# Editing a nanobody against an ArsR family regulator

The target, an ArsR family transcriptional regulator from unclassified Alphaproteobacteria: MEIKSAAASLTALGHEGRLVVYRRLVRAGPAGLAAGVLAREVGLAPNTLSASLKVLVHAGLVTSRRDGRSVVYAAAFDHMATLIAYLVENCCLEAIALPSCIVAEGMS

The starting nanobody: QVQLQESGGGVVGPGGSLRLACAFSGRTSNVVQDAWFRQTPGEERDFVAAILRKTGLTSYGDFVEGRFTITRDNAKNTVNLQMNFLKPEDTADYYCAAYERTTPYEDDLYWGQGTQVTVSS

In silico complex, binder last:
Amino acid sequence: MEIKSAAASLTALGHEGRLVVYRRLVRAGPAGLAAGVLAREVGLAPNTLSASLKVLVHAGLVTSRRDGRSVVYAAAFDHMATLIAYLVENCCLEAIALPSCIVAEGMS
Amino acid sequence: QVQLQESGGGVVGPGGSLRLACAFSGRTSNVVQDAWFRQTPGEERDFVAAILRKTGLTSYGDFVEGRFTITRDNAKNTVNLQMNFLKPEDTADYYCAAYERTTPYEDDLYWGQGTQVTVSS
């Protein structure tokens, strides 16, 4: 991962509203959520959610897929794993590798 | 395109174990994640387990409660679900799924045909 990509990801997450959206998608796991369900669960108007999702998708933190007539959003767990690995690279704790299940352990 | 085939379903008593397998064929180079879902009639599919292909990181649905284990065999191009301590509420059709990254922003989701697991008292 390049520093530019990592900075973009951190910038996208550095907003309370976007962080709430991202964390709810993490809890949904790979199944993800349709935009309507997500808006209701996080308490956001549809246009506010759409703006947040565009930023998160452009940063690579969220992916979309079509499911019939619905668009479903899910956290890109592969991107998050790469971002965490980048942030801790060359730390003295790297010789004691981070848990491979860090995303799964953080889901409660 | 990727093709998926599940196997290993069957009938088992409560507390029993089953091992499901999903064989992948065709084009798999852009698949980033494998998963298992389950579905009961009239319900939406529930997430069971997933594994990232690059890192091997796993995740599980809350109802799993440590009873199931997802693993991937790269040599056989298969993903497995070991299911232990099965309960009647685990009765469902189990589907494997593949997430193909088609653009930097989008995935396509491919499904197998399903395998039935029945836990009877």

The target site comprises a loop at Pro30 and Ala31, a helix bearing Val57 and His58, a strand from Val62 to Arg65, and another helix bearing Phe77, Asp78 and Ala81. The nanobody surrounds Pro30 with Gln33, Phe47 and Tyr99, and lays CDR3 along the strand. Its CDR2 residue Leu52 rests against target Phe77 and Asp78.

All structures and outcomes here come from computation, not measurement. Numbering is sequential along each chain and follows no antibody scheme.

## 1. Gln33Ile/Thr55Gly/Leu57Phe

Gln33Ile/Thr55Gly/Leu57Phe is expected to be a far weaker binder than the starting design. Originally, Gln33 in CDR1 lies against target Pro30, while Thr55 and Leu57 in CDR2 graze target Ala81. The variant cannot be placed reliably on the target, and no single edit can be blamed. None is kept.

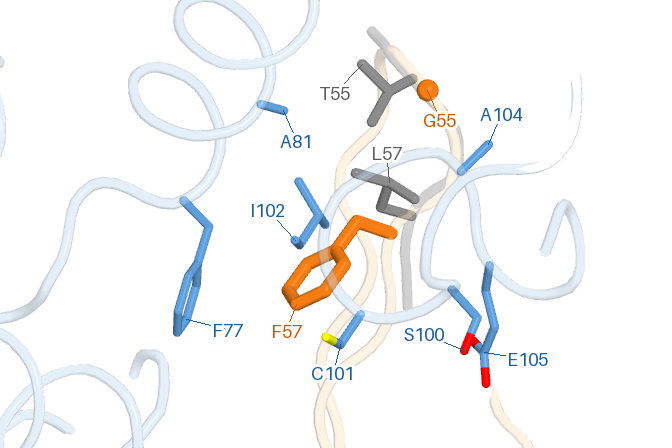
Leu57Phe and Thr55Gly near target Phe77, Ala81 and Ile102, with old side chains gray, new ones orange and target residues blue. Here and below, any dashes link polar atoms that lie close in one sampled model; the discussion ignores those that don't recur across predictions.

## 2. Tyr99Arg

Predicted binding is reduced by Tyr99Arg, so the starting design stands. Tyr99 in CDR3 covers target Pro30 and hydrogen-bonds to its backbone. The arginine's placement is uncertain, but a flexible, charged chain is plausibly a poorer partner for proline than a flat aromatic ring.

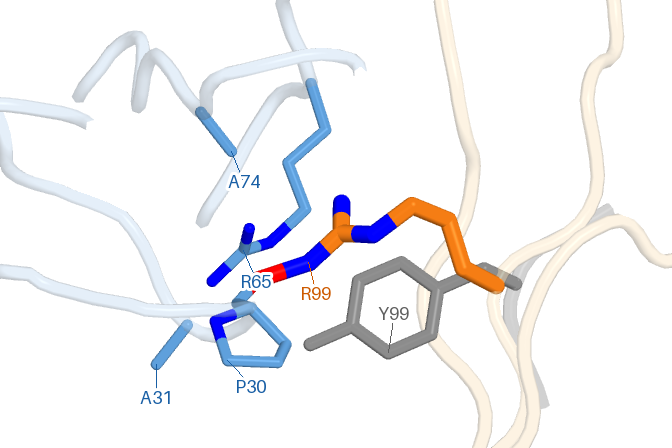
Tyr99Arg beside target Pro30, Ala31 and Arg65.

## 3. Asp107Glu

Asp107Glu is predicted to be beneficial, giving the best design so far. At this CDR3 position, both acids hydrogen-bond to target Thr63 and pair backbone to backbone with Ser64. Glutamate, one methylene longer, also reaches target Arg65, packing against it and forming a salt bridge. The larger side chain probably fits the strand better.

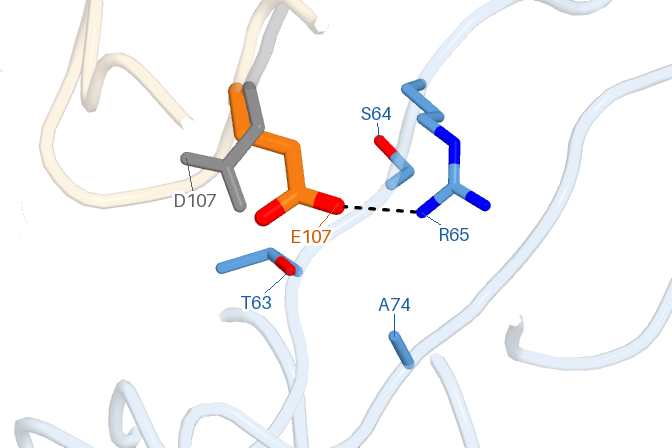
Asp107Glu with target Thr63, Ser64 and Arg65.

## 4. Thr55Gly/Tyr99Phe/Glu107Ile

With Thr55Gly/Tyr99Phe/Glu107Ile, predicted binding is essentially unchanged, and the edits are not retained. Gly55 has no persistent contact. Phe99 still covers target Pro30 but loses the hydrogen bond, while Ile107 keeps target Thr63 packing and the Ser64 backbone bond but loses both polar side-chain interactions.

Those polar contacts seem dispensable in this combination, although the nanobody shifts on the target and the edits may offset one another.

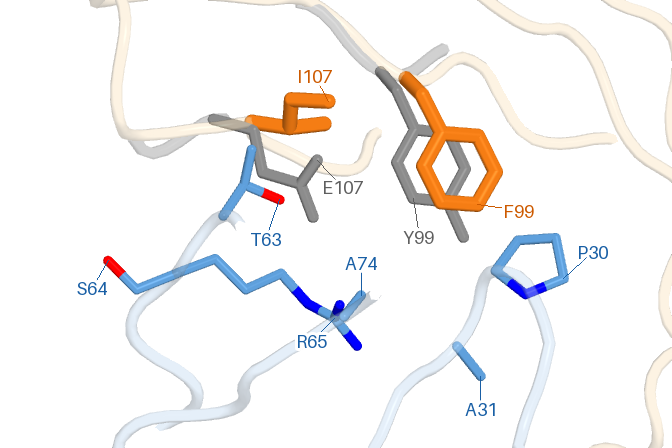
Glu107Ile and Tyr99Phe near target Pro30, Thr63 and Arg65.

## 5. Leu57Trp

Leu57Trp is predicted to be neutral and is set aside. In the best design so far, Leu57 meets Cys101 and Ile102 near the target's C-terminus. Tryptophan spreads across target Ala81, Ile84 and Ile102 through Ala104, yet this broader hydrophobic footprint brings no clear gain by itself.

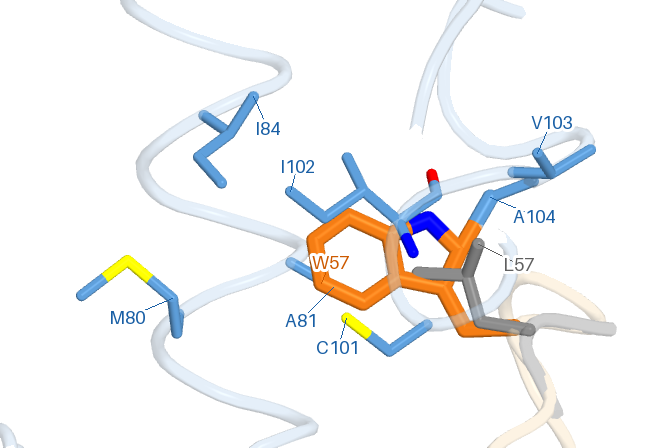
Leu57Trp among target Ala81, Ile84 and Ile102.

## 6. Ser59Tyr

Ser59Tyr sharply reduces predicted binding and is dropped. Ser59 in CDR2 only brushes target Pro30, and the tyrosine variant has no dependable modelled complex. A large ring may be hard to accommodate among its present neighbours, but the contacts do not establish a cause.

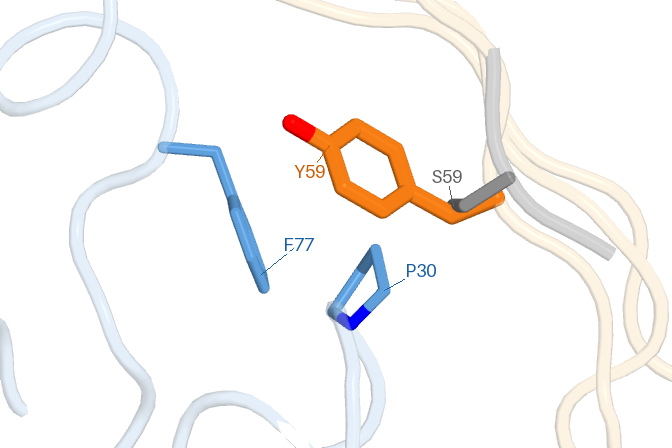
Ser59Tyr with target Pro30 and Phe77.

## 7. Ser59Gln/Tyr105Val/Glu107Arg

Ser59Gln/Tyr105Val/Glu107Arg is predicted to be strongly deleterious and is discarded. Beforehand, Ser59 skims target Pro30, Tyr105 in CDR3 leans on target Val57 and His58, and Glu107 pairs with target Arg65. No reliable arrangement emerges afterwards. Repulsion between the new arginine and target Arg65 is plausible, though the other edits could contribute.

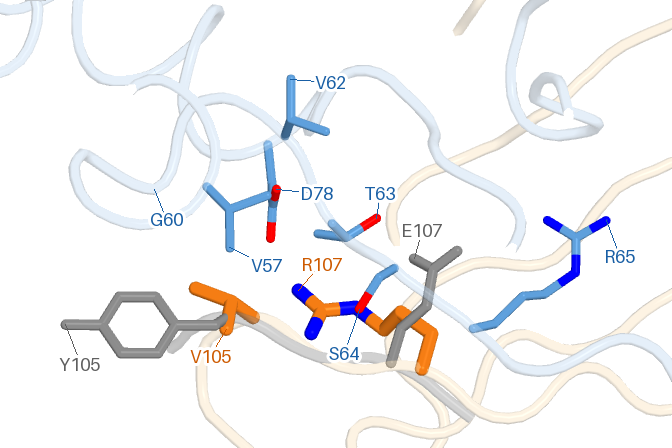
Glu107Arg and Tyr105Val near target Val57, Thr63 and Arg65.

## 8. Tyr99Trp

A much weaker binder is expected from Tyr99Trp, so tyrosine stays. Its packing and hydrogen bond at target Pro30 give way to an uncertain interface. Aromatic character alone appears insufficient, perhaps because the indole is too bulky for this space.

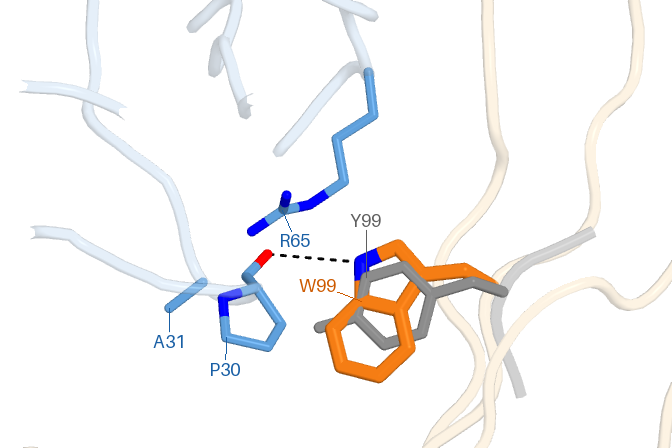
Tyr99Trp beside target Pro30, Ala31 and Arg65.

## 9. Tyr99Leu

Tyr99Leu is predicted to be very harmful and is not kept. Leucine is hydrophobic but offers target Pro30 no flat face, and the variant finds no convincing position. Since only phenylalanine is tolerated as a replacement, albeit alongside other edits, a six-membered aromatic ring seems to matter more than the hydroxyl.

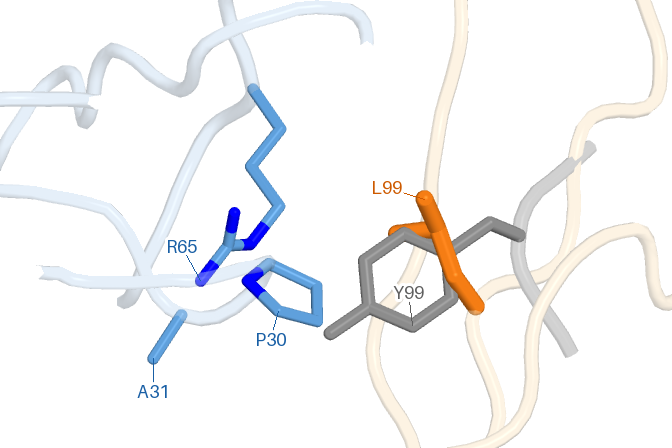
Tyr99Leu beside target Pro30, Ala31 and Arg65.

## 10. Gln33Ile/Leu57Met/Arg101Asn

Predicted binding is greatly reduced by Gln33Ile/Leu57Met/Arg101Asn, and all three edits are dropped. Previously, Gln33 meets target Pro30 and Leu57 the target's C-terminal segment, while Arg101 in CDR3 lies against target Thr63 and forms a salt bridge with Asp78. Neutral asparagine cannot supply that bridge, but the new contacts are uncertain and the effects inseparable.

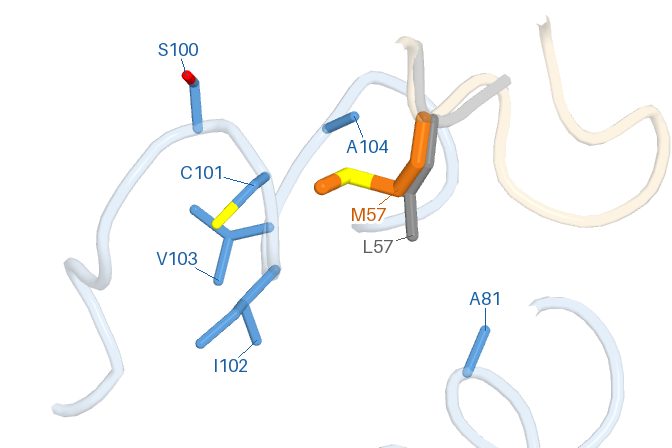
Leu57Met, overlaid on the earlier design's pose, near target Ala81, Cys101 and Ile102.

## 11. Arg101His

Arg101His is expected to be a far weaker binder, and arginine is retained. No trustworthy complex is obtained. Histidine is shorter and mostly uncharged at neutral pH, so it probably cannot reproduce arginine's salt bridge with target Asp78.

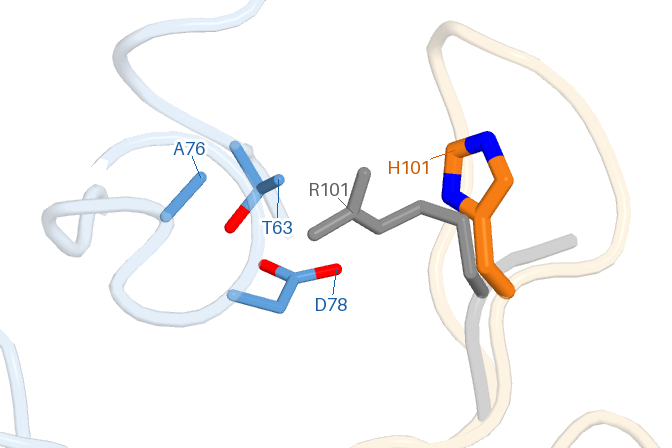
Arg101His, overlaid on the earlier design's pose, with target Thr63, Ala76 and Asp78.

## 12. Thr55Gly

Thr55Gly is predicted to be harmless, but offers no gain and is not adopted. Threonine grazes target Ala81 and Glu105, whereas glycine keeps only a faint contact with Glu105. The threonine side chain apparently contributes little.

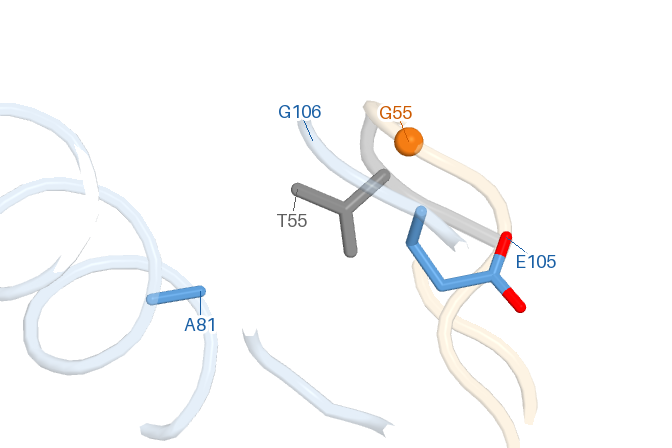
Thr55Gly near target Ala81, Glu105 and Gly106.

## 13. Arg101Ile

Arg101Ile is predicted to be highly deleterious and is rejected. The contacts with target Thr63 and Asp78 give way to a poorly defined interface. A branched hydrocarbon serves no better than histidine, suggesting that this position depends on arginine's reach and positive charge.

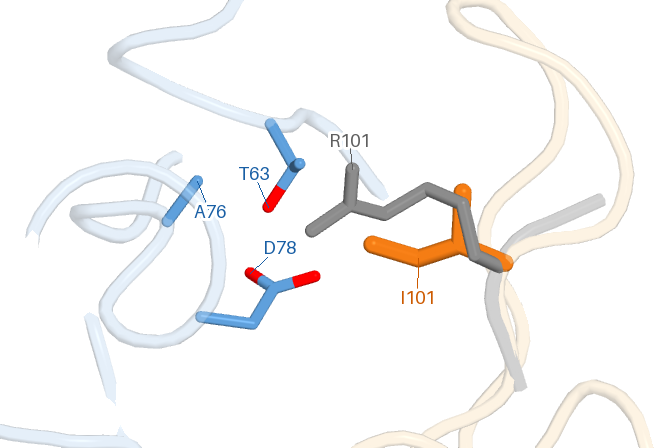
Arg101Ile, overlaid on the earlier design's pose, with target Thr63, Ala76 and Asp78.

## 14. Leu109Val

Predicted binding is improved by Leu109Val, which joins Glu107 in the best design so far. Both leucine and valine at this CDR3 position rest against target Arg65. The smaller side chain may fit more comfortably, but the contacts do not explain the gain.

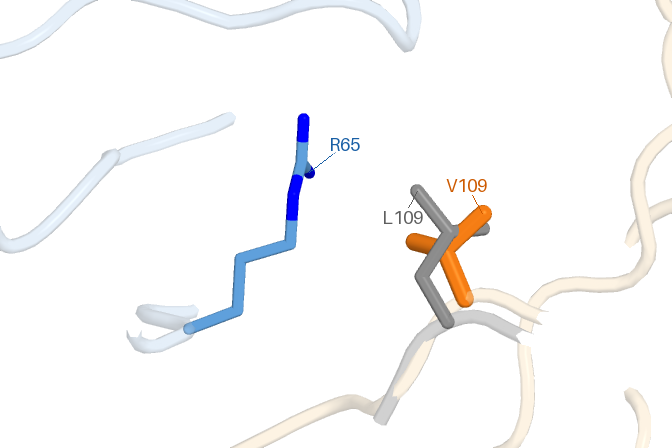
Leu109Val beside target Arg65.

## 15. Ser29Asp/Thr55Met/Leu57Trp

Ser29Asp/Thr55Met/Leu57Trp is expected to be a stronger binder, and all three edits are carried forward. Position 29 in CDR1 has no lasting target contact before or after. Met55 settles against target Ala81, which threonine only grazes, and position 57 trades target Ser100 for Ala81, Ile84, Ile102 and Glu105.

Fuller coverage of the helix's nonpolar face is a reasonable explanation. Leu57Trp alone is predicted to be neutral in variant 5, so the gain may come from its companions or from the combination.

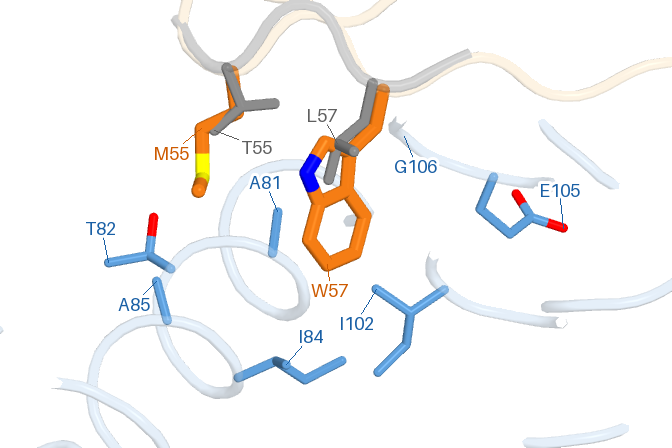
Leu57Trp and Thr55Met near target Ala81, Ile84 and Ile102.

## 16. Gln33Met/Ser59Tyr/Tyr105Gln

Gln33Met/Ser59Tyr/Tyr105Gln is predicted to be helpful and becomes the best design so far. Met33 keeps the contact with target Pro30 and adds Phe77. Tyr59 also meets Phe77, whereas serine has no stable partner. Gln105 gives up target His58 but retains Val57 and the backbone bond to Ser64.

Ser59Tyr alone is predicted to be very harmful in variant 6, so its effect appears to depend on context. Met33 or the remodelled CDR2 may help seat the ring, although no variant isolates this.

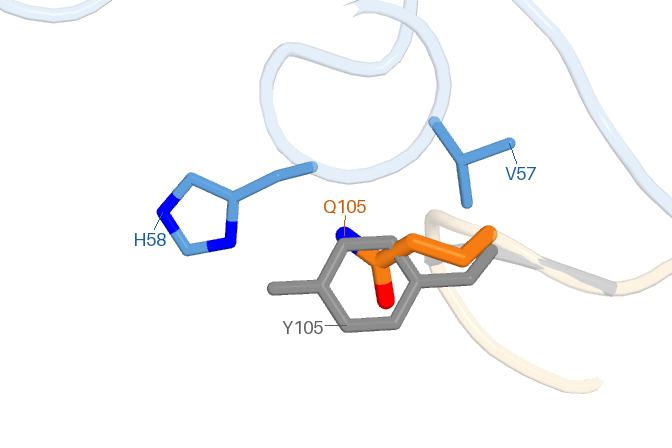
Tyr105Gln beside target Val57 and His58.

## 17. Ala50Val

With Ala50Val, predicted binding is greatly reduced, so alanine stays. Ala50 in CDR2 lightly touches target Pro30. Valine packs against it, and binder Met55 gains contacts with target Thr82 and Ala85. These added contacts do not explain the loss, though extra bulk may disturb how the proline sits among its other partners.

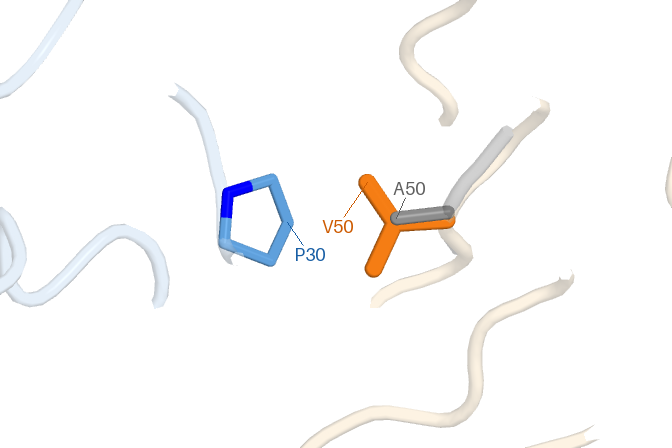
Ala50Val beside target Pro30.

## What the target wants from a binder

The overall best is variant 16, which is expected to be a far stronger binder than the starting design. It carries Ser29Asp/Gln33Met/Thr55Met/Leu57Trp/Ser59Tyr/Tyr105Gln/Asp107Glu/Leu109Val.

Its sequence: QVQLQESGGGVVGPGGSLRLACAFSGRTDNVVMDAWFRQTPGEERDFVAAILRKMGWTYYGDFVEGRFTITRDNAKNTVNLQMNFLKPEDTADYYCAAYERTTPQEEDVYWGQGTQVTVSS

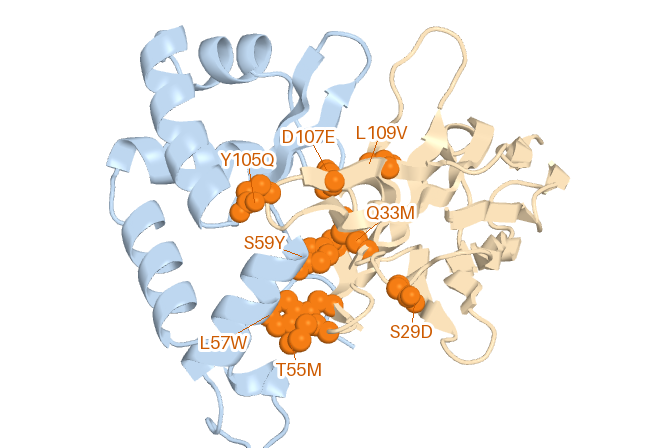
The final complex, with the target pale blue, the binder pale orange and side chains that differ from the start as orange spheres.

Around target Pro30, the predictions favor a close-fitting nonpolar enclosure of binder Met33, Phe37, Phe47 and Tyr99, with a six-membered aromatic ring at 99 and a small residue at 50. Opposite target Asp78, they favor the long, positive side chain of binder Arg101.

Along the target strand, binder positions 105 and 107 make backbone hydrogen bonds to Ser64 that survive some side-chain changes. Near target Arg65, glutamate is preferred to aspartate at 107, and valine to leucine at 109. Over target Phe77, Ala81 and Ile84, the predictions favor a joint hydrophobic cover from binder Met33, Leu52, Met55, Trp57 and Tyr59.

On the binder, they disfavor replacing Arg101, enlarging Ala50 to valine, placing arginine, leucine or tryptophan at 99, and introducing Tyr59 among its original neighbours. A positive charge at 107, facing target Arg65, is probably also best avoided.